# Shaping a minibinder for an archease domain-containing protein

The target is an archease domain-containing protein from Ignavibacteria.

Target sequence: MASKHTYISHTADIAFDVEADSIEELFIESFKGWLESVVEITKFEPSDEIEIKLKSESLEQLLVDFLNEINFLLTVKKVLCLEVKKIEVNANEFLMRVLLGTVELNDNLILKEEIKSVTYHQMEIKNENGKYFVRVVFDI

Starting binder: MKRLILRVQLRKGGLIVTVYEDEDGVVVVVVDKEPSSDDEFSDEEIEELIQEALEMFYEFVEENR

Here is the predicted structure of the unmutated complex.
Amino acid sequence: MASKHTYISHTADIAFDVEADSIEELFIESFKGWLESVVEITKFEPSDEIEIKLKSESLEQLLVDFLNEINFLLTVKKVLCLEVKKIEVNANEFLMRVLLGTVELNDNLILKEEIKSVTYHQMEIKNENGKYFVRVVFDI
Amino acid sequence: MKRLILRVQLRKGGLIVTVYEDEDGVVVVVVDKEPSSDDEFSDEEIEELIQEALEMFYEFVEENR
């Protein structure tokens, strides 16, 4: 007697590179990359605000924690973050404060992608010649 | 008038504490452990992080008065 099953694993990541003149701009541009990956932004207007403070243990972990929090708000709370209105990042304390323009969604929303999480693995924020660089990877 | 929603999040290793005020004005504390983390936390360490997150939250509330 023989039985078998065959798994077809089809895994895709979304990745993009970010380049910015400041850490705050790096975080904003990373957020924009996330937003463009998940929705067609021209369909939405912000109507609400959320302000978040986050403290982490490295600048890379702070970025990951920020992106995972905004993704959690979308996937679990059905609140879409559409814009960064104000951001402050203390790179020495791994502390940030961000004011976000948001909108509540209903069940009729069609997402471009469903992102499971933002990957910390191999993330490195580099400073080269006064410019900051990072690669952001989403697990979908 | 539009109400500003405040949230704070504090990480220590694989332990994450989130504090926010819900729509009824109740302060909610959520403690999460990352599934991939082998970190072990004593009850005292968890309580200390919760107190730090609460302090951070109430300071944040005062800043937005």

All structures and effects on binding described here are computed predictions, with no laboratory measurement behind them.

## The first strand and its neighbours

We begin with L6I/Q9N. Binder L6 only grazes target E51, while Q9 pairs its backbone with target K53 and K55, rests on L54 and hydrogen-bonds to E69. Is this variant a stronger or weaker binder than the starting design? Far weaker, by prediction. The model cannot place it reliably, so no contacts explain the loss. Only improvements are carried forward, and we keep the start.

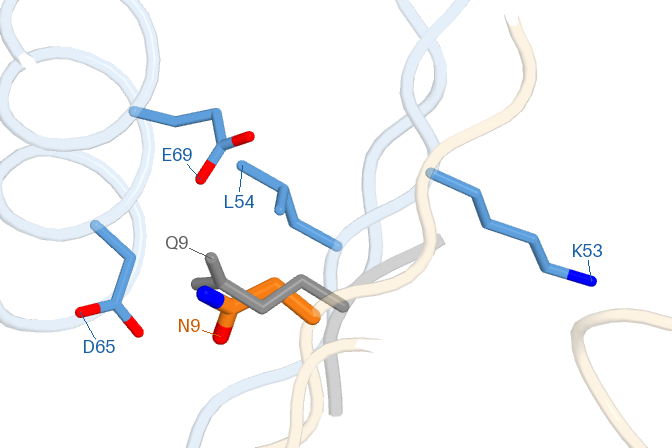
Q9N near target K53, L54, D65 and E69, with the old side chain gray, the new one orange and target residues blue. Dashes in these pictures mark polar contacts in a single prediction; the description keeps to bonds found in a majority of the models.

Q9M/E63W changes that glutamine along with binder E63, which forms salt bridges with target K53 and R97. Could it boost binding? No, predicted binding falls sharply. M9 keeps the backbone pairing and lies against target L54 and D65 but loses the E69 bond, and W63 finds no lasting partner. Giving up polar contacts at both sites probably hurts.

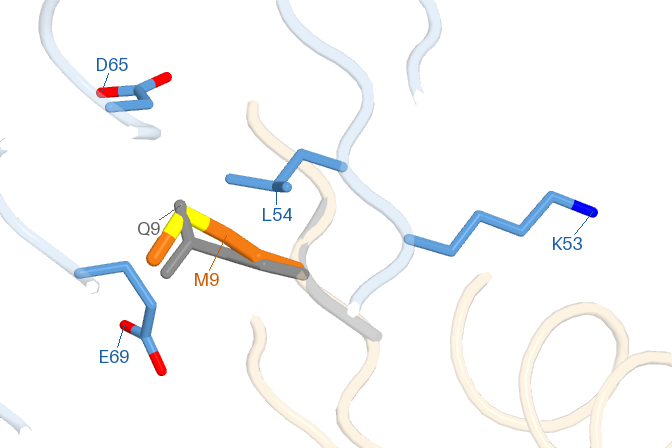
Q9M beside target K53, L54, D65 and E69.

Q9S/G13S alters the binder's link to target E69 and its loop glycine, whose backbone bonds to target E57. Is the binder improved? It appears not; modelled binding worsens. Both serines preserve the backbone bonds, but S9 seems too short to reach target L54 or E69.

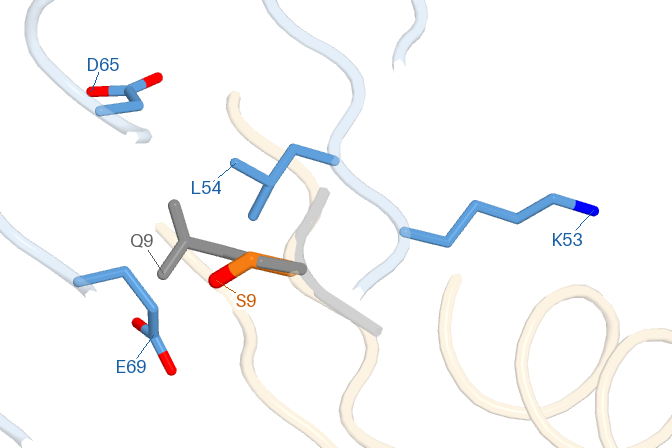
Q9S with target K53, L54, D65 and E69.

G13L/F60L replaces the same glycine and the binder's helix residue F60, which sits against target E51, I52, K53 and R97. Does this make a weaker binder? Yes, much weaker in the prediction, with no dependable bound arrangement. The loop may need glycine's flexibility, though this round cannot separate the mutations.

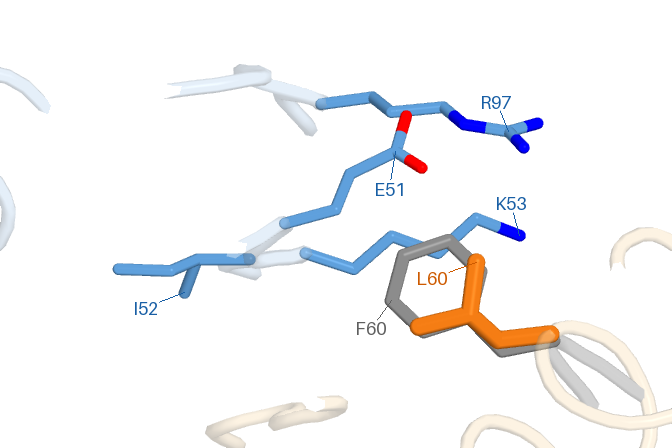
F60L laid onto the earlier design's pose, with target E51, I52, K53 and R97.

Binder I5 pairs its backbone with target E49 and E51 and leans on I50. Is I5L/Q9R, which also replaces the glutamine facing target E69, predicted to bind more strongly? No, far more weakly. Yet L5 retains its contacts, R9 forms a salt bridge with target E69, and binder E52 gains one with target K55. The contacts do not explain this result.

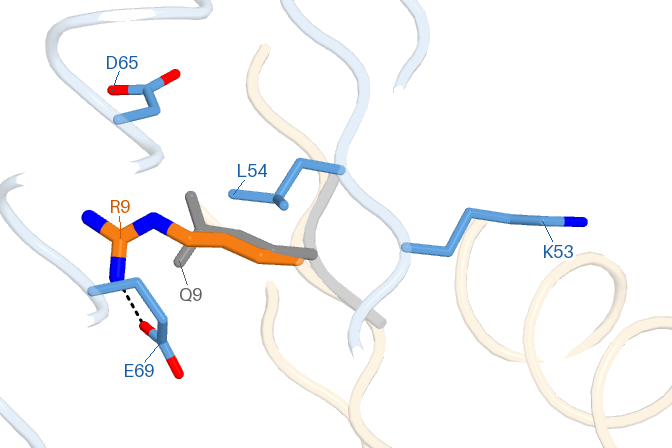
Q9R among target K53, L54, D65 and E69.

I5R/Q9K puts positive charges at those same positions, next to target I50 and E69. Is it stronger or weaker than the best design so far? Weaker, the model says. R5 adds a salt bridge to target E104, and K9 makes one to E69. Charged groups must shed water to pair, so a new bridge need not bring a net gain, but the cause here is unclear.

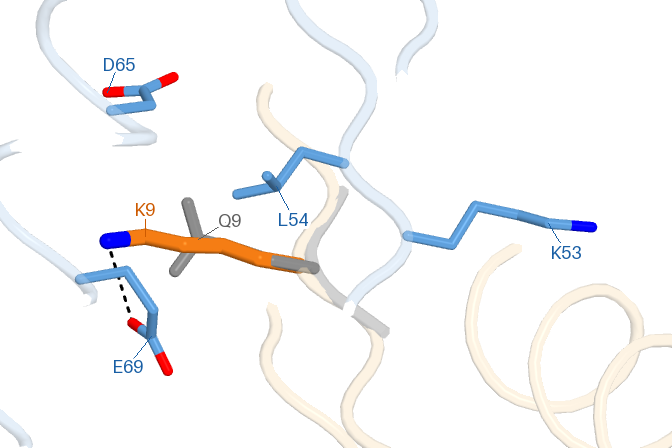
Q9K beside target K53, L54, D65 and E69.

## The N-terminus, the strand's flanks and the helix

Binder K2 touches target E49 and lies near the like charge of target K85. Could K2Y/G13N, which also changes the glycine bonded to target E57, boost binding? No, it is expected to reduce it. Y2 removes the charge conflict and contacts target D48 and E49, while N13 keeps the backbone bond. Nothing there accounts for the decline, though losing glycine may again matter.

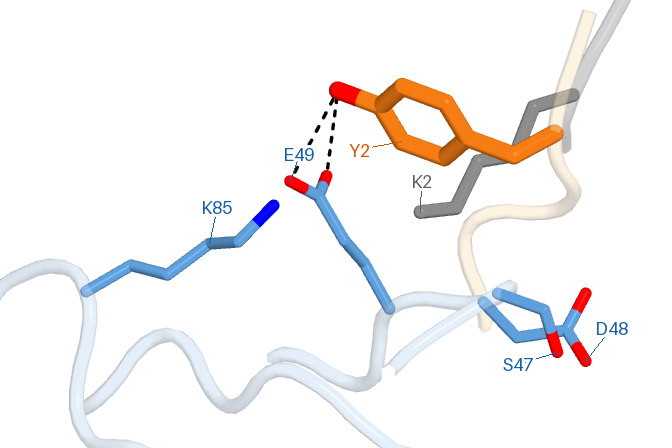
K2Y with target S47, D48, E49 and K85.

Binder L10 rests against target K55, and G13 bonds to target E57. Does L10N/G13Y improve the binder? It appears not; predicted binding is far worse, and the model settles on no trustworthy placement. Asparagine generally suits strands poorly, and tyrosine may strain the loop, so either could contribute.

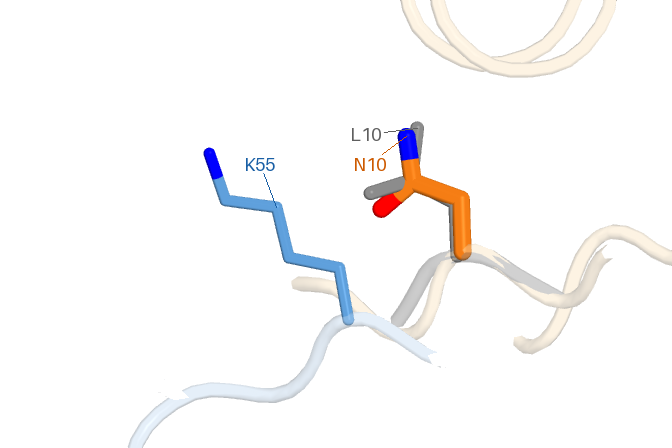
L10N laid onto the earlier design's pose, beside target K55.

K2T/L10F leaves the glycine alone and changes the residues touching target E49 and K55. Does it weaken the binder? Yes, greatly, in the computation. T2 lies against target D48 and E49, and F10 still meets K55, so the contacts offer no clear reason.

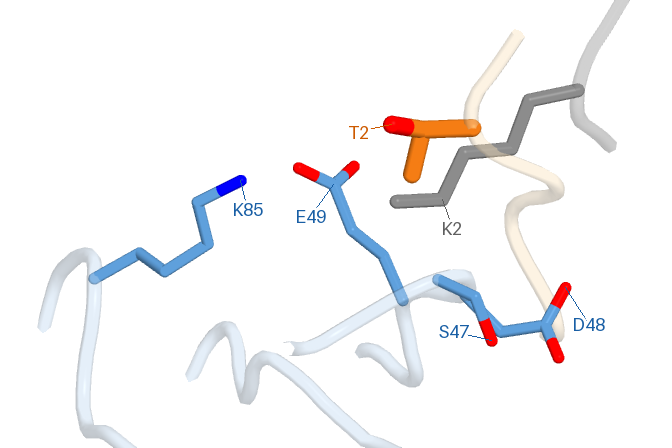
K2T near target S47, D48, E49 and K85.

Binder L4 lies across target E49, I50 and E51, while E63 bridges to target K53 and R97. Is L4K/E63Q predicted to bind more strongly? No, it appears comparable, and the starting design stays. K4 touches target E49, E51 and L99 and forms a salt bridge with E51, while Q63 holds its partners by hydrogen bonds. A gain at one site may offset a loss at the other.

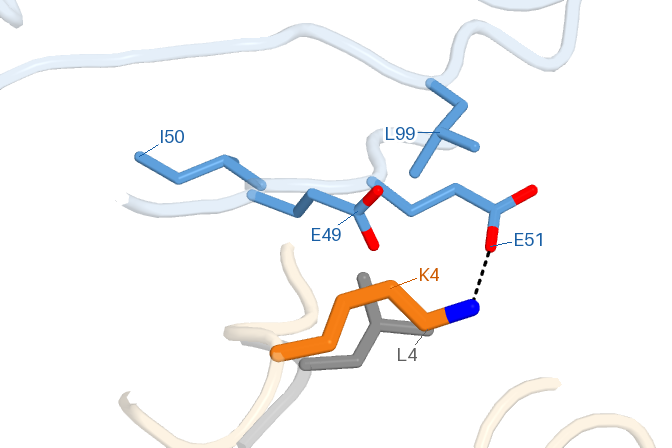
L4K with target E49, I50, E51 and L99.

M1G/F60L changes the binder's first residue, which has no stable target contact, and the phenylalanine covering target E51, I52, K53 and R97. Is this variant stronger or weaker? Stronger, by prediction, and both mutations enter the best design so far. G1 stays free, and L60 touches only target E51. Binder N64 gains a hydrogen bond to that glutamate, while binder E63 settles against target R97 and loses its K53 bridge. Leucine may let the helix sit differently, though M1G could share the credit. The earlier G13L/F60L result now casts suspicion on G13L.

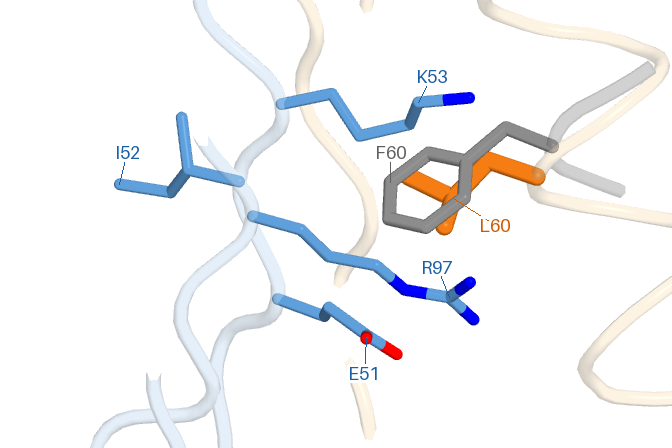
F60L beside target E51, I52, K53 and R97.

## The strand and the target's acidic side chains

On this new background, I5N/L10Y replaces the hydrophobic residues against target I50 and K55. Could it strengthen binding? No, predicted binding drops. Y10 still meets target K55, but N5 loses its I50 contact and its backbone bond to E49. Binder R3 also loses its pairing with target E49, and binder L4 leaves target I50, suggesting that this end of the strand frays.

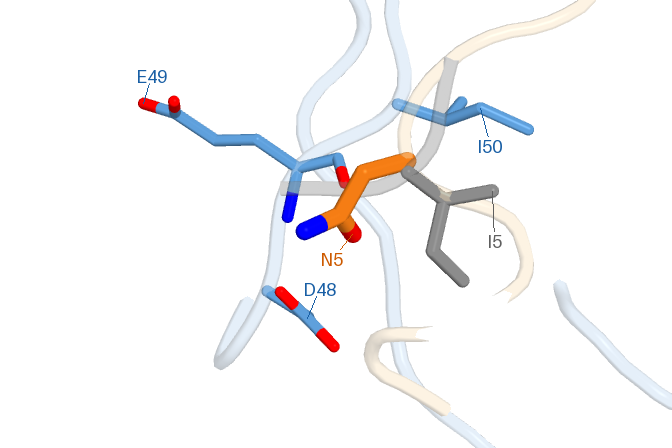
I5N with target D48, E49 and I50.

Binder K2 touches target E49, while R3 bonds through its backbone to target D48 and E49 and forms salt bridges with D48 and E104. Is the binder improved by the swap K2R/R3K? It appears not; the prediction hardly moves, and the swap is dropped. R2 adds contact with target S47 and D48 but remains near K85. K3 loses both bridges yet keeps the backbone bonds, which may matter more.

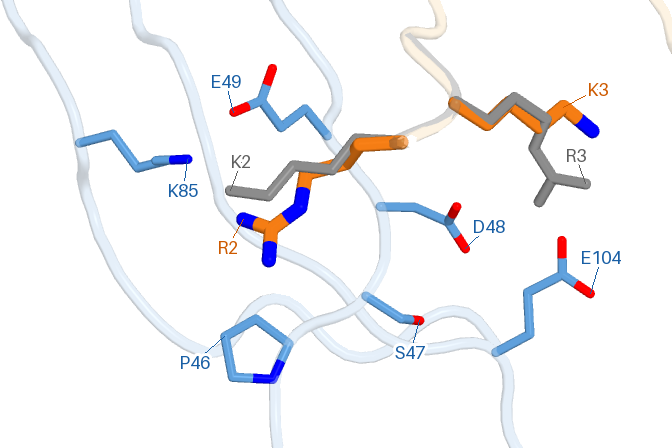
K2R and R3K among target P46, S47, D48, E49, K85 and E104.

R3K/Q9E changes that arginine and the glutamine hydrogen-bonded to target E69. Does it make a weaker binder? Yes, the model expects a much weaker one. K3 again lacks the salt bridges, while E9 keeps its backbone pairing but brings negative charge close to target D65 and E69. Since R3K was tolerated in the previous round, repulsion is the likelier cause.

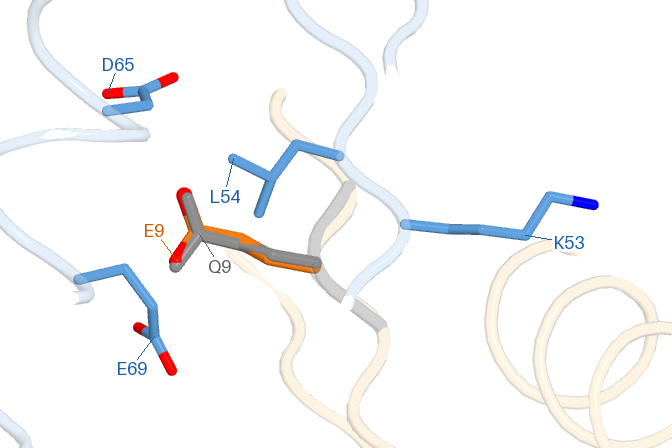
Q9E near target K53, L54, D65 and E69.

I5R/Q9K returns, again replacing the residues at target I50 and E69, now alongside M1G/F60L. Is it predicted to bind more strongly? No, about equally, so it is not kept. R5 bridges to target E104 and K9 to E69. Binder R7 shifts from target I52 to I50, and binder R11 loses its packing against target D65, so gains and losses may cancel. The same pair lowered the prediction earlier, which suggests that background matters.

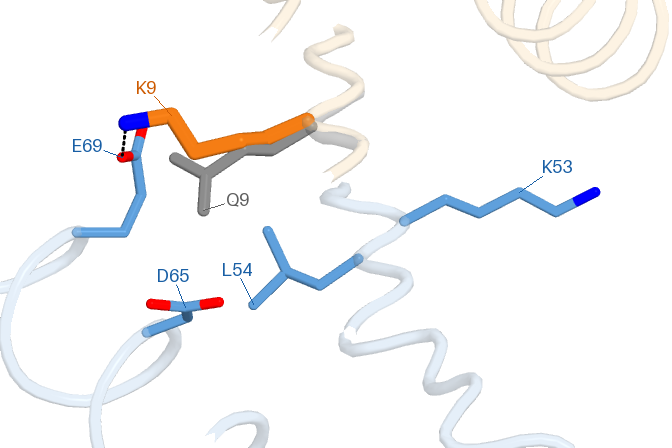
Q9K with target K53, L54, D65 and E69.

Q9E/K12R changes the binder's hydrogen-bond partner for target E69 and a lysine that merely brushes target E57. Is it stronger or weaker than the best design so far? Far weaker, as modelled. R12 remains peripheral, while E9 again faces target D65 and E69. Binder R7 leaves target I52 and L73 and presses against E69. With a different companion mutation, the result again points to repulsion at position 9.

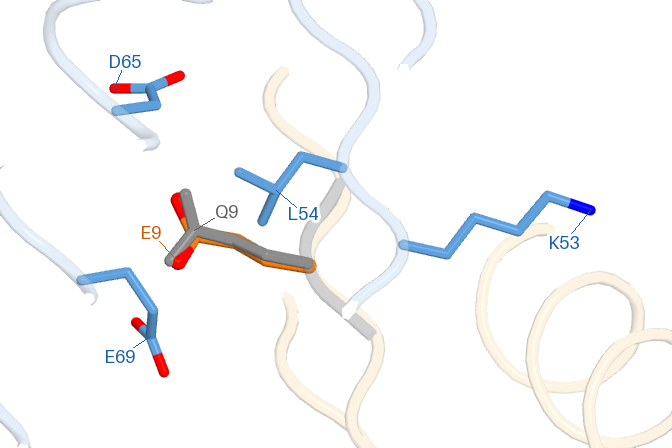
Q9E beside target K53, L54, D65 and E69.

I5R/L10V replaces the isoleucine on target I50 and the leucine on target K55. Could it boost binding? Yes, predicted binding rises, and both mutations join the best design so far. R5 keeps the backbone pairing and I50 contact while bridging to target E104; V10 scarcely reaches K55. Binder R7 trades target I52 for I50 and F72, and binder Q9 nestles against target E69. Arginine's long stem and charged tip plausibly suit position 5, and valine favors strands. Neither earns sole credit, especially as I5R brought no gain with Q9K.

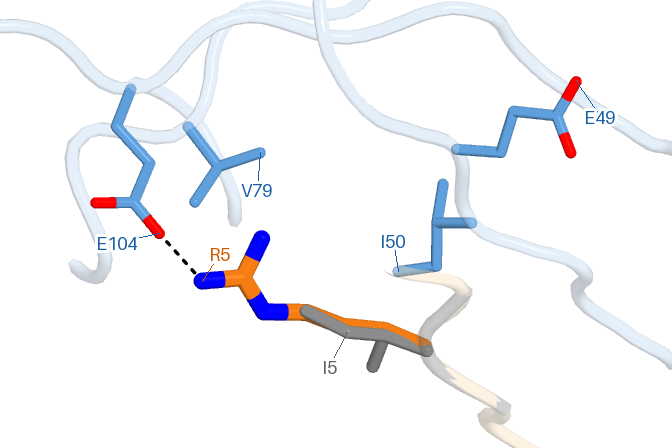
I5R with target E49, I50, V79 and E104.

## The loop leading into the strand

Binder R3 now has backbone bonds to target D48 and E49 and a salt bridge to E104, while K12 only skims target E57. Does R3K/K12A improve the binder? It appears not; computed binding worsens greatly, and the binder docks differently. K3 retains just the E104 bridge, and A12 grazes target K55. Because R3K was tolerated with K2R, losing K12 may be responsible, though its slight contact does not show why.

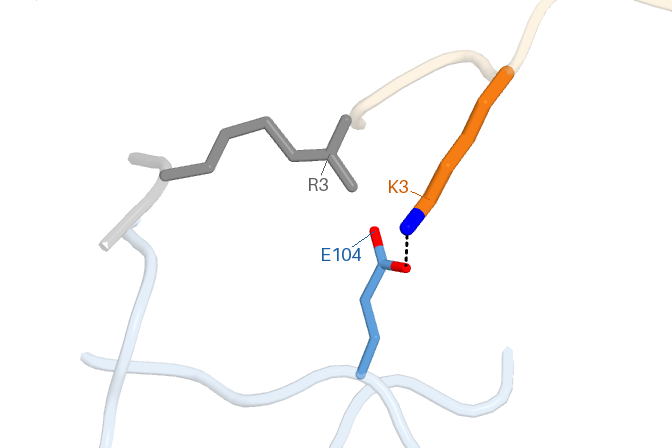
R3K and target E104, with the old binder laid onto the new pose.

R3K/E63D changes the same arginine and shortens the binder glutamate that bridges to target R97. Does this weaken the binder? No, predicted binding is essentially unchanged, and the pair is not adopted. K3 and D63 preserve their predecessors' contacts, probably because the charges are conserved. Binder E59 gains a bridge to target K53, while binder Y20 loses a hydrogen bond to target K77.

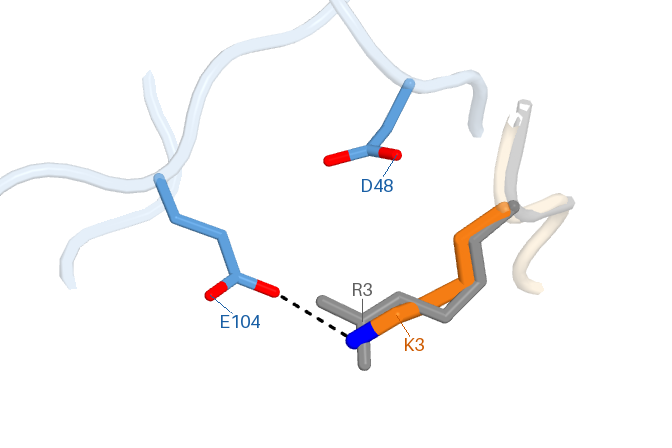
R3K beside target D48 and E104.

## The whole interface

The best design overall carries M1G/I5R/L10V/F60L. It is predicted to bind far better than the start, and its interface is modelled with confidence.

Final binder: GKRLRLRVQVRKGGLIVTVYEDEDGVVVVVVDKEPSSDDEFSDEEIEELIQEALEMFYELVEENR

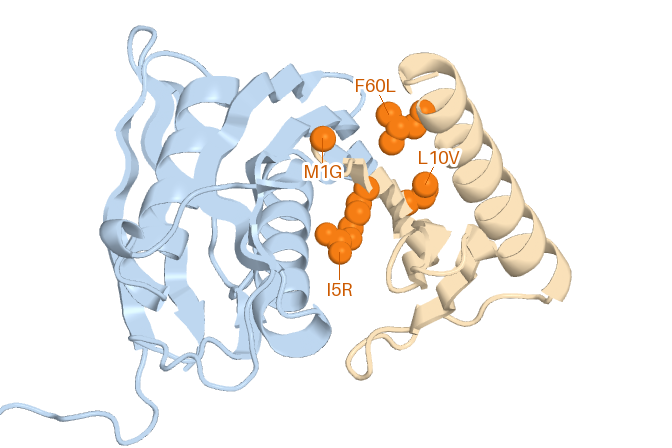
The final complex, with the target pale blue, the binder pale orange and side chains that differ from the start as orange spheres.

So what does this target want? The predictions favor a binder strand whose backbone pairs with target E49, E51, K53 and K55 through positions 3, 5, 7, 9 and 11. Long, positive side chains meet the surrounding acids: binder R3 and R5 reach target E104, R7 reaches E69, and R11 reaches D65. R5 and R7 also cover target I50, with R7 extending to F72 and L73. Binder R7 and R11 were never mutated, so their importance is inferred from contacts.

At binder position 9 the predictions favor glutamine, which both touches target L54 and hydrogen-bonds to E69. They also favor valine at 10 and leucine at 60, each in the company of its partner mutation, and they accommodate either acid at 63, facing target R97.

They argue most clearly against a negative charge at binder position 9. More tentatively, since mutations came in pairs, they discourage shortening Q9, replacing G13, removing the charge at 12, and placing asparagine at 5, asparagine or an aromatic ring at 10, or tryptophan at 63. An added salt bridge alone does not guarantee better predicted binding.